# Substitutions in an antibody Fv against a ubiquitin-like domain-containing protein

The target is a ubiquitin-like domain-containing protein from leotiomyceta.

Target sequence: MDQQPQDNQAATAPPPTEHLNIKVTDNNNEVFFKIKRTTQLKKLMEAFCSRQGKDISAVRFLFDGTRVRQDDTPDTLDMADGDTLEVHQEQIGG

Starting Fv, each chain numbered sequentially: VH: QVQLVQSGAEVKKPGSSVKVSCKASGGTLIGYTIHWVRQAPGQGLEWIGRIRTKRDTTNYNQKFKGRATITADKSTSTAYMELSSLRSEDTAVYYCARQDNRGVGIFDYWGQGTLVTVSS VL: QIQLTQSPSSLSASVGDRVTITCSASSSVRYFYWYQQKPGKAPKAWIYYASYLVSGVPSRFSGSGSGTDYTLTISSLQPEDFATYYCQQQYGGLYTFGGGTKVEIK

The two are predicted to dock like this:
Amino acid sequence: MDQQPQDNQAATAPPPTEHLNIKVTDNNNEVFFKIKRTTQLKKLMEAFCSRQGKDISAVRFLFDGTRVRQDDTPDTLDMADGDTLEVHQEQIGG
Amino acid sequence: QVQLVQSGAEVKKPGSSVKVSCKASGGTLIGYTIHWVRQAPGQGLEWIGRIRTKRDTTNYNQKFKGRATITADKSTSTAYMELSSLRSEDTAVYYCARQDNRGVGIFDYWGQGTLVTVSS
Amino acid sequence: QIQLTQSPSSLSASVGDRVTITCSASSSVRYFYWYQQKPGKAPKAWIYYASYLVSGVPSRFSGSGSGTDYTLTISSLQPEDFATYYCQQQYGGLYTFGGGTKVEIK
Repeated sequence: MDQQPQDNQAATAPPPTEHLNIKVTDNNNEVFFKIKRTTQLKKLMEAFCSRQGKDISAVRFLFDGTRVRQDDTPDTLDMADGDTLEVHQEQIGG
Repeated sequence: QVQLVQSGAEVKKPGSSVKVSCKASGGTLIGYTIHWVRQAPGQGLEWIGRIRTKRDTTNYNQKFKGRATITADKSTSTAYMELSSLRSEDTAVYYCARQDNRGVGIFDYWGQGTLVTVSS
Repeated sequence: QIQLTQSPSSLSASVGDRVTITCSASSSVRYFYWYQQKPGKAPKAWIYYASYLVSGVPSRFSGSGSGTDYTLTISSLQPEDFATYYCQQQYGGLYTFGGGTKVEIK
């Protein structure tokens, strides 16, 4: 049997190397963003906050429990397709 | 040709700790996620946790938080998993497995497994 | 934490039989995988994204499903397919395996 009909993918294999899907969640909402691995996550964070009516200065974004900085990219955080950013309220002393 | 070579079998007493190593031969850990998965005798696979080697960030199955510690030494291309406060139910074969962060997410290479036996 | 329930836990079948293994998730998942494990060996990567075969996997294998319900099918069972098959999901930064399905040749 030399035919290979098991290529039932939508005409192409997933090419995960340049773009990835990132889930962003704040326990109430779940939004997926597709971005390049080199894109600063500041853009994703701003888009999420704008969409949800949140003040970006009032929240923090975590990847694996570690705060995401504005100049971080998926590459600098070593993120993989389907990874999650968690959104938490910013802690203000006092 | 990457191979993940794990340290040898260990016999441990309850309450002690074990540290299993996983060396990437013929390759690098950089750009990869190293997972640890165990399999108790006659049982299925259980995910313990993983480390992303670029910034040494970790995530763990809630069941193992506080007992498992996963680390990596990039200079020797070796990952480690330490499990403390061992109990008899921790008797299992412990595997390391690699995930390419730029790939499709499947665990493409697995170590040969390390049998850890916990008995008094 | 998402649980994966595989069914059946074991089965016996003859060479040439069509075999279907199911895996149900406790809630919807997005990234779904299958692994093959032979006795005494580490698991091998088998199917990724629910339906794409890892290079070298015979074309008699197929995978399907979305959301909570997934299947692995062997269209014509061969002696080398005797193994245990595990489903796996990746969601929310966590990884879960099913309990496994042992395929035995009659």

None of these binders has been made or assayed, so every structure and binding effect is a prediction.

## Light R30F

With light R30F, the binder is predicted to grip the target far better than the starting design does. In CDR-L1, light Arg30 rests against target Phe32. Phenylalanine keeps that contact and also reaches target Asn21 and Gly82, suggesting that a flat, nonpolar ring fits this patch better than a flexible, charged chain.

The pose shifts as well. Light Tyr31 gains a hydrogen bond to target Asn21, while light Gln90 and Gly92 engage target Gly82. This mutant becomes the parent.

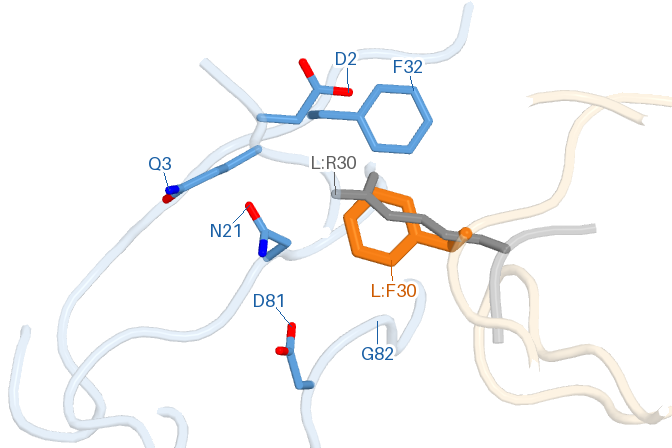
Light R30F near target Asn21, Phe32 and Gly82, with the old side chain gray, the new one orange and target residues blue. Dashes in these pictures mark polar contacts in a single prediction; the discussion ignores those that don't recur across predictions.

## Heavy R55I

Carrying heavy R55I, the binder is expected to attach about as firmly as the parent. Heavy Arg55, in CDR-H2, hydrogen-bonds to the backbone of target Thr76 and lies against Leu77. Isoleucine gives up the bond but touches both target Phe63 and Leu77.

In the shifted pose, heavy Arg52 and Asn59 gain polar contacts with target Asp64, while light Tyr31 loses its bond to target Asn21. Gains and losses appear to cancel, and the parent stays.

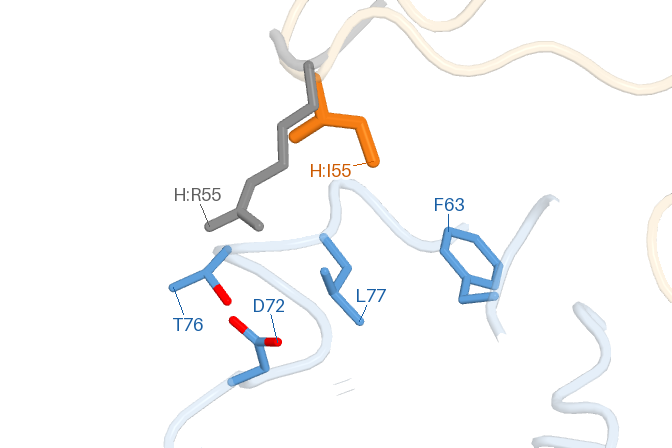
Heavy R55I beside target Phe63, Thr76 and Leu77.

## Heavy R52A/R102E with light F30I

Heavy R52A/R102E with light F30I greatly impairs predicted binding. In the parent, heavy Arg52 and Arg102 form salt bridges with target Asp83 and Asp75, respectively. The mutant docks differently: heavy Ala52 only grazes target Asp64, heavy Glu102 pairs with target Arg60, and light Ile30 sits against target Asp71.

Removing one positive charge and reversing another plausibly spoils the match to an acidic surface, though the three effects cannot be separated. None is kept.

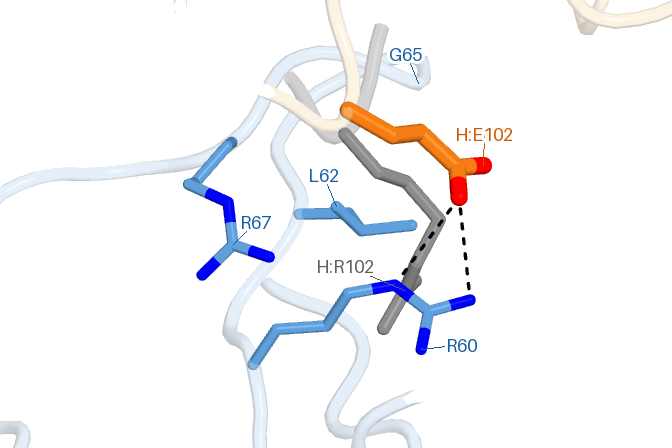
Heavy R102E near target Arg60, Leu62 and Arg67, with the old binder laid onto the new pose.

## Heavy R55M

In the heavy R55M mutant, modelled recognition of the target is poorer than in the parent. Methionine still touches target Leu77, but it has neither arginine's bond to the target Thr76 backbone nor isoleucine's contact with target Phe63. That may explain the deficit, which persists although heavy Arg52 and Asn101 add contacts as the pose shifts. The parent keeps its arginine.

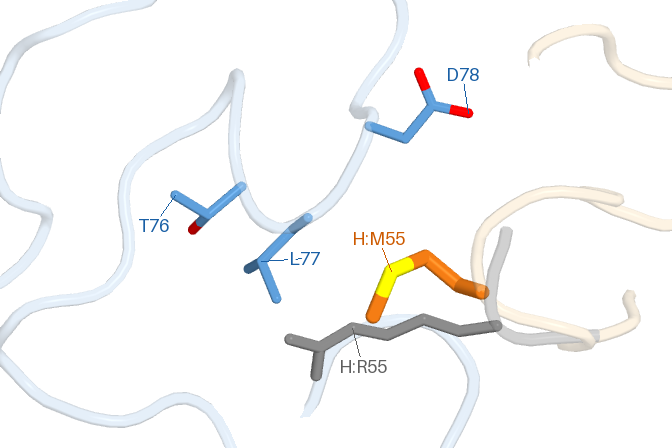
Heavy R55M near target Thr76, Leu77 and Asp78, with the old binder superimposed on the new pose.

## Heavy R102L

Swapping in heavy R102L is predicted to leave a far weaker binder. In CDR-H3, heavy Arg102 lies against target Arg37, despite their like charges, and forms a salt bridge with target Asp75. Leucine keeps the first contact in a shifted pose but cannot make the bridge. The ion pair seems to be worth much more than relief from the nearby positive charge, so arginine stays.

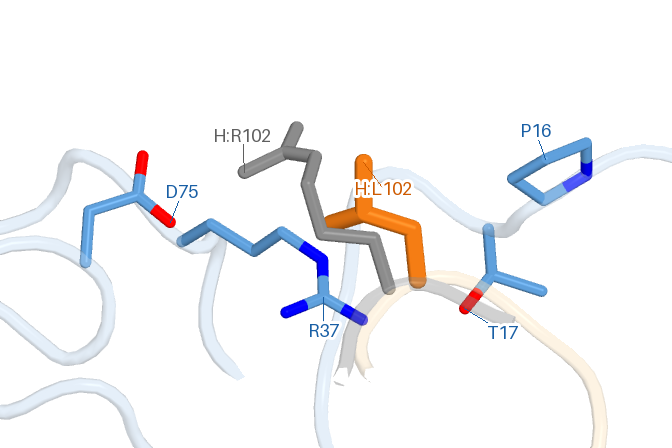
Heavy R102L beside target Arg37 and Asp75.

## Heavy R55Q

For the heavy R55Q mutant, computed binding is far weaker than the parent's. Like arginine, glutamine bonds to the target Thr76 backbone and touches Leu77. The pose shifts, and heavy Lys54 stops resting on target Asp78, while heavy Arg52 and Asn101 gain contacts.

These changes do not explain so large a drop. Possibly glutamine suffers from offering neither arginine's charge nor the nonpolar surface of isoleucine or methionine. It is not carried forward.

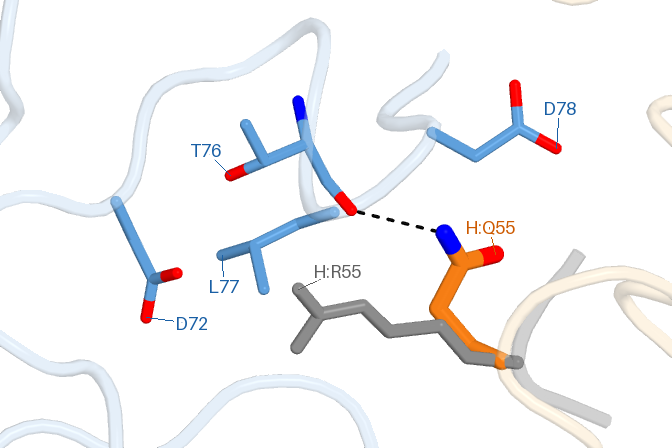
Heavy R55Q among target Asp72, Thr76, Leu77 and Asp78.

## Heavy R52W/R55M with light Y91D

With heavy R52W/R55M and light Y91D, the binder is predicted to grip the target far worse. In the parent, heavy Arg52 pairs with target Asp83, heavy Arg55 meets target Thr76 and Leu77, and light Tyr91 contacts target Lys23, Glu30 and Phe32. Tryptophan cannot supply a salt bridge, and the methionine is already unfavorable alone. However, the mutant cannot be placed reliably on the target, so its contacts are unknown. The parent stands.

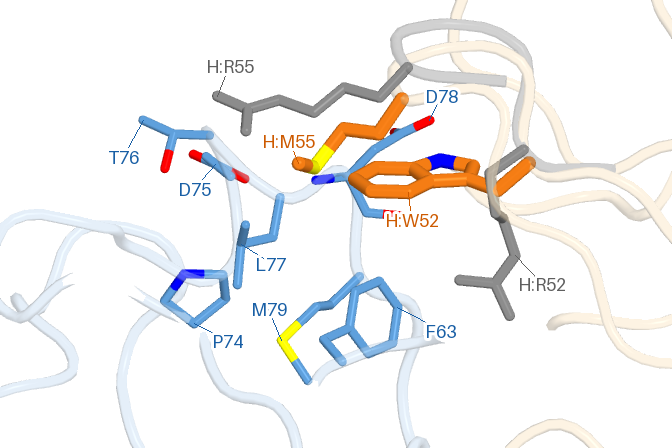
Heavy R52W/R55M near target Phe63, Leu77 and Asp78, with the mutant laid onto the parent's pose.

## Heavy T58A/N101L with light F30K/G93S

Carrying heavy T58A/N101L and light F30K/G93S, the binder is expected to attach far less firmly. Heavy Thr58 only brushes target Asp64, but heavy Asn101 hydrogen-bonds to target Arg37 and Asp78. Light Phe30 covers the patch around target Phe32, and light Gly93 shares a backbone hydrogen bond with target Gly82.

Losing the amide or the ring could be costly, but no trustworthy pose emerges to show the cause. All four substitutions are dropped.

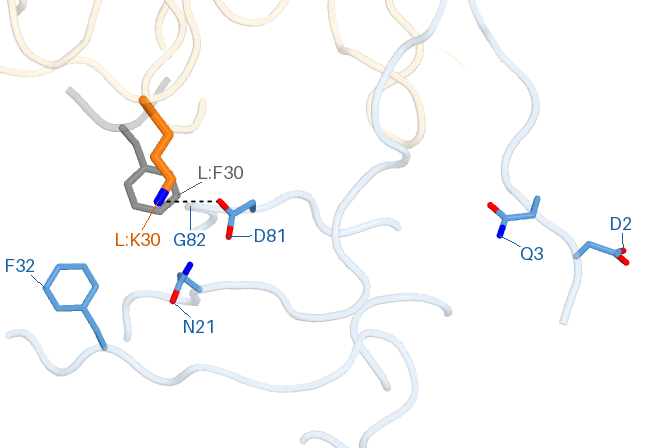
Light F30K near target Asn21, Phe32 and Gly82.

## Heavy T53P/R55I with light Y91D/G92S

Heavy T53P/R55I with light Y91D/G92S improves predicted binding. In CDR-L3, light Asp91 trades tyrosine's contacts with target Lys23, Glu30 and Phe32 for a salt bridge to that lysine. Light Ser92 hydrogen-bonds to the same lysine, whereas glycine bonds through its backbone to target Gly82 and Thr84. A carboxylate and a hydroxyl are both natural partners for lysine's charged tip.

Heavy Ile55 again meets target Phe63 and Leu77. Heavy Thr53 scarcely reaches target Asp78, and proline makes no lasting contact there. The shifted pose adds a salt bridge from heavy Arg50 to target Asp83 and contacts with target Asp78, at the cost of some light-chain contacts. No single substitution can take the credit, and all four pass into the new parent.

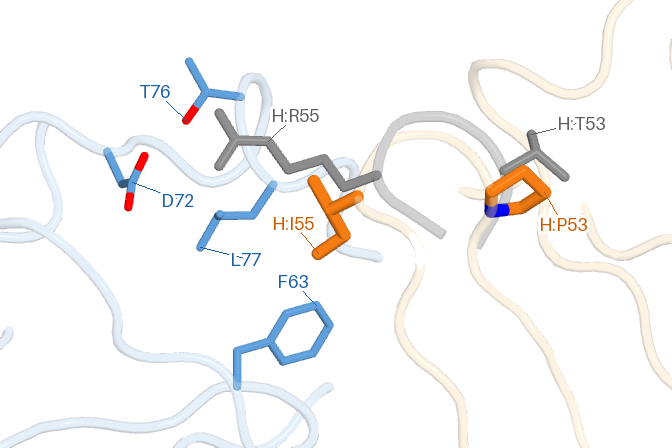
Heavy T53P/R55I with target Phe63, Thr76 and Leu77.

## Heavy T57A/V104P with light Y52F

In the mutant with heavy T57A/V104P and light Y52F, modelled recognition is improved over the parent. Heavy Ala57 stays against target Asp64 without threonine's hydrogen bond. Heavy Val104 skims target Pro14 and light Tyr52 rests on it, but neither replacement holds a consistent contact.

These local losses do not explain the gain. It may be indirect, since light Phe30 picks up contacts with target Asn21, Lys23 and Gly82. This mutant becomes the parent.

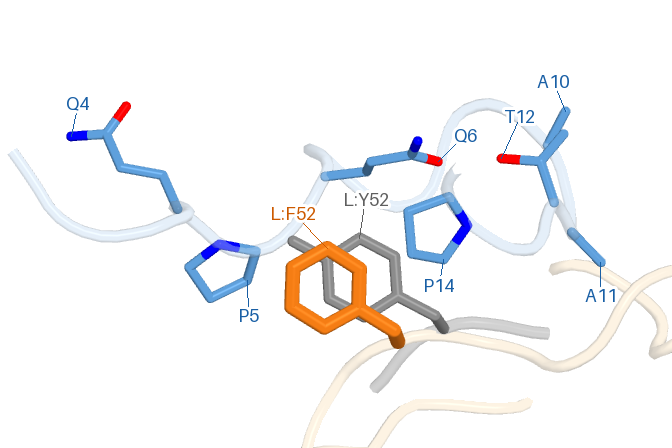
Light Y52F with target Ala10, Ala11, Thr12 and Pro14.

## Heavy N101H/R102Y with light F30Y

Swapping in heavy N101H/R102Y and light F30Y is predicted to leave a much weaker binder. Heavy His101 preserves asparagine's hydrogen bonds, but heavy Tyr102 loses the salt bridge to target Asp75. Light Tyr30 touches only target Phe32, giving up Asn21, Lys23 and Gly82, and heavy Arg50 parts from target Asp83. The missing bridge at heavy position 102 echoes R102L and probably contributes. The parent is unchanged.

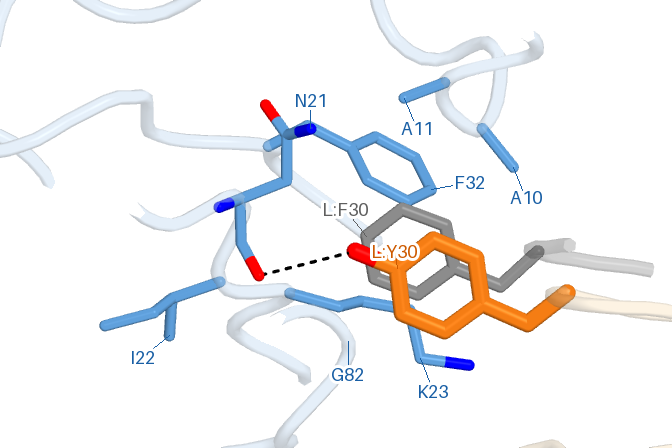
Light F30Y beside target Asn21, Lys23, Phe32 and Gly82.

## Heavy R52K/N101R/R102K with light Y49K

For heavy R52K/N101R/R102K with light Y49K, computed binding is far weaker than the parent's. As the pose shifts, heavy Lys52 pairs with target Asp64, abandoning arginine's contacts with target Phe63, Asp78 and Asp83. Heavy Lys102 fails to bridge to target Asp75.

Heavy Arg101 and light Lys49 replace hydrogen bonds with salt bridges to target Asp78 and Asp81, respectively, yet do not rescue the mutant. Where a charge sits seems to matter more than how much is added. The set is discarded.

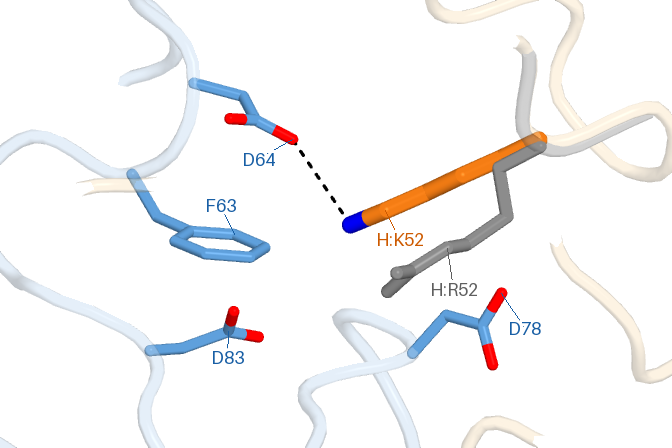
Heavy R52K near target Phe63, Asp64, Asp78 and Asp83, with the old binder laid onto the new pose.

## Light Q90D

With light Q90D, the binder is predicted to grip the target far worse. Light Gln90, in CDR-L3, hydrogen-bonds to the backbone of target Gly82. Aspartate is shorter, lacks a side-chain donor and makes no stable contact with the target.

The pose shifts, separating light Phe30 from target Asn21 and Lys23 and breaking the bond between heavy Asn59 and target Asp64. Glutamine may therefore help position both chains, and it is retained.

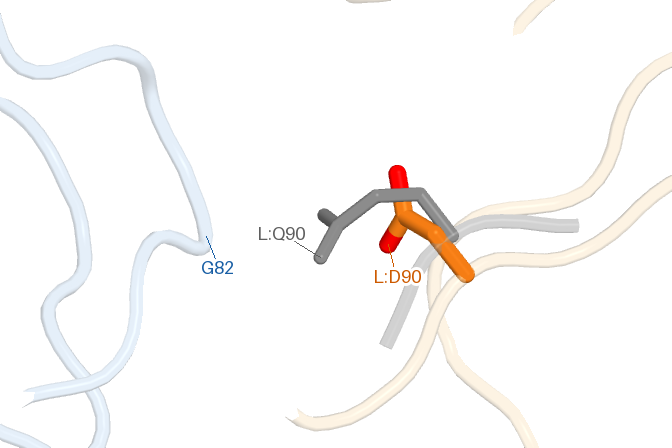
Light Q90D with target Gly82.

## Heavy N59S/N101Y/G103L with light Y48W

Carrying heavy N59S/N101Y/G103L and light Y48W, the binder is expected to attach much less firmly. In the parent, heavy Asn59 bonds to target Asp64, and heavy Asn101 to target Arg37 and Asp78. Heavy Gly103 grazes target Asp81, while light Tyr48, in the framework, has no persistent target contact. Larger side chains may crowd CDR-H3, but the mutant's pose is too uncertain to tell. The parent stays.

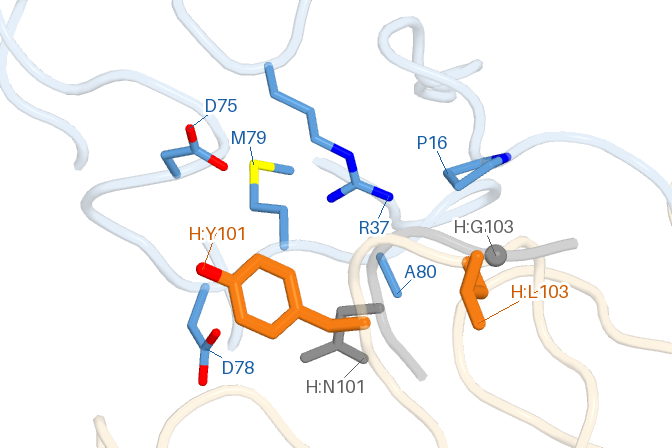
Heavy N101Y/G103L near target Arg37, Asp78 and Ala80.

## Light V54Y

Light V54Y leaves predicted binding about where it is. Neither valine nor tyrosine at this CDR-L2 position keeps contact with the target, which likely explains why the extra bulk matters so little. The substitution is not adopted.

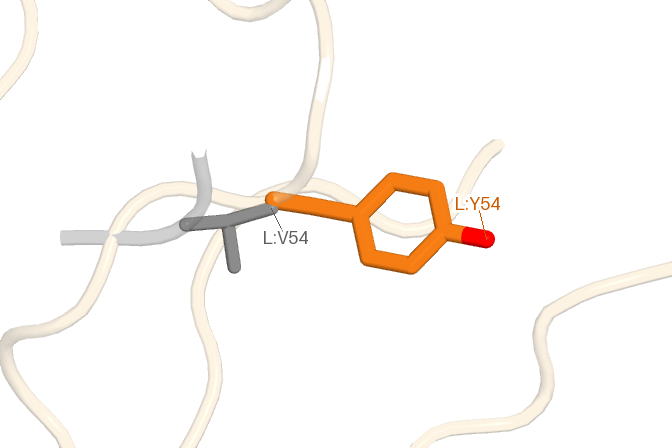
Light V54Y, with no target residue close enough to draw.

## Heavy T53P/R55I/T57A/V104P with light R30F/Y52F/Y91D/G92S

These eight substitutions give the best design of the series. Its interface is modelled with confidence, and it is predicted to bind far better than the starting Fv.

Final sequence: VH: QVQLVQSGAEVKKPGSSVKVSCKASGGTLIGYTIHWVRQAPGQGLEWIGRIRPKIDATNYNQKFKGRATITADKSTSTAYMELSSLRSEDTAVYYCARQDNRGPGIFDYWGQGTLVTVSS VL: QIQLTQSPSSLSASVGDRVTITCSASSSVFYFYWYQQKPGKAPKAWIYYASFLVSGVPSRFSGSGSGTDYTLTISSLQPEDFATYYCQQQDSGLYTFGGGTKVEIK

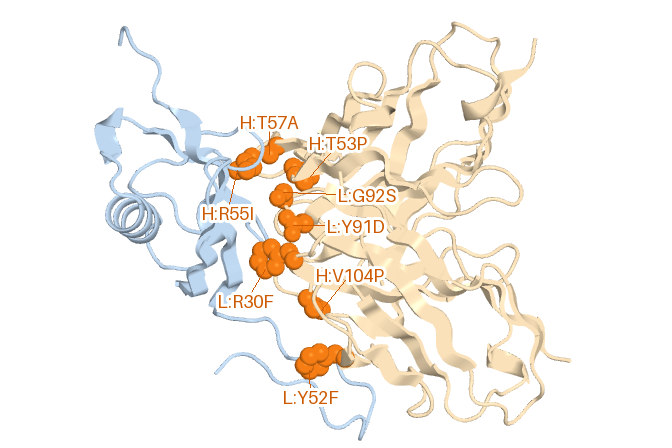
The whole final complex, with the target pale blue, the binder pale orange and side chains that differ from the start as orange spheres.

## What this target wants from a binder

On the heavy chain, the predictions favor well-placed arginines facing the target's aspartates. Heavy Arg50 and Arg52 engage target Asp64 and Asp83 between them, and heavy Arg102, whose importance a single substitution supports, pairs with target Asp75. Heavy Asn59 and Asn101 add compact hydrogen-bonding groups at target Asp64 and Asp78. Beside target Leu77, heavy position 55 accepts isoleucine or arginine, while methionine and especially glutamine fare worse.

On the light chain, they favor Phe30 against the target patch of Asn21, Phe32 and Gly82, the only gain traced to a lone substitution. They also favor light Gln90 bonding to the target Gly82 backbone. Light Asp91 and Ser92 suit target Lys23, although their benefit appears only within a group.

The predictions argue against losing the bridge to target Asp75, placing aspartate at light position 90, or assuming that lysine can stand in for arginine. Every mutant that replaces heavy Arg52, heavy Asn101 or light Phe30 also fares far worse, though always with other substitutions that may share the blame.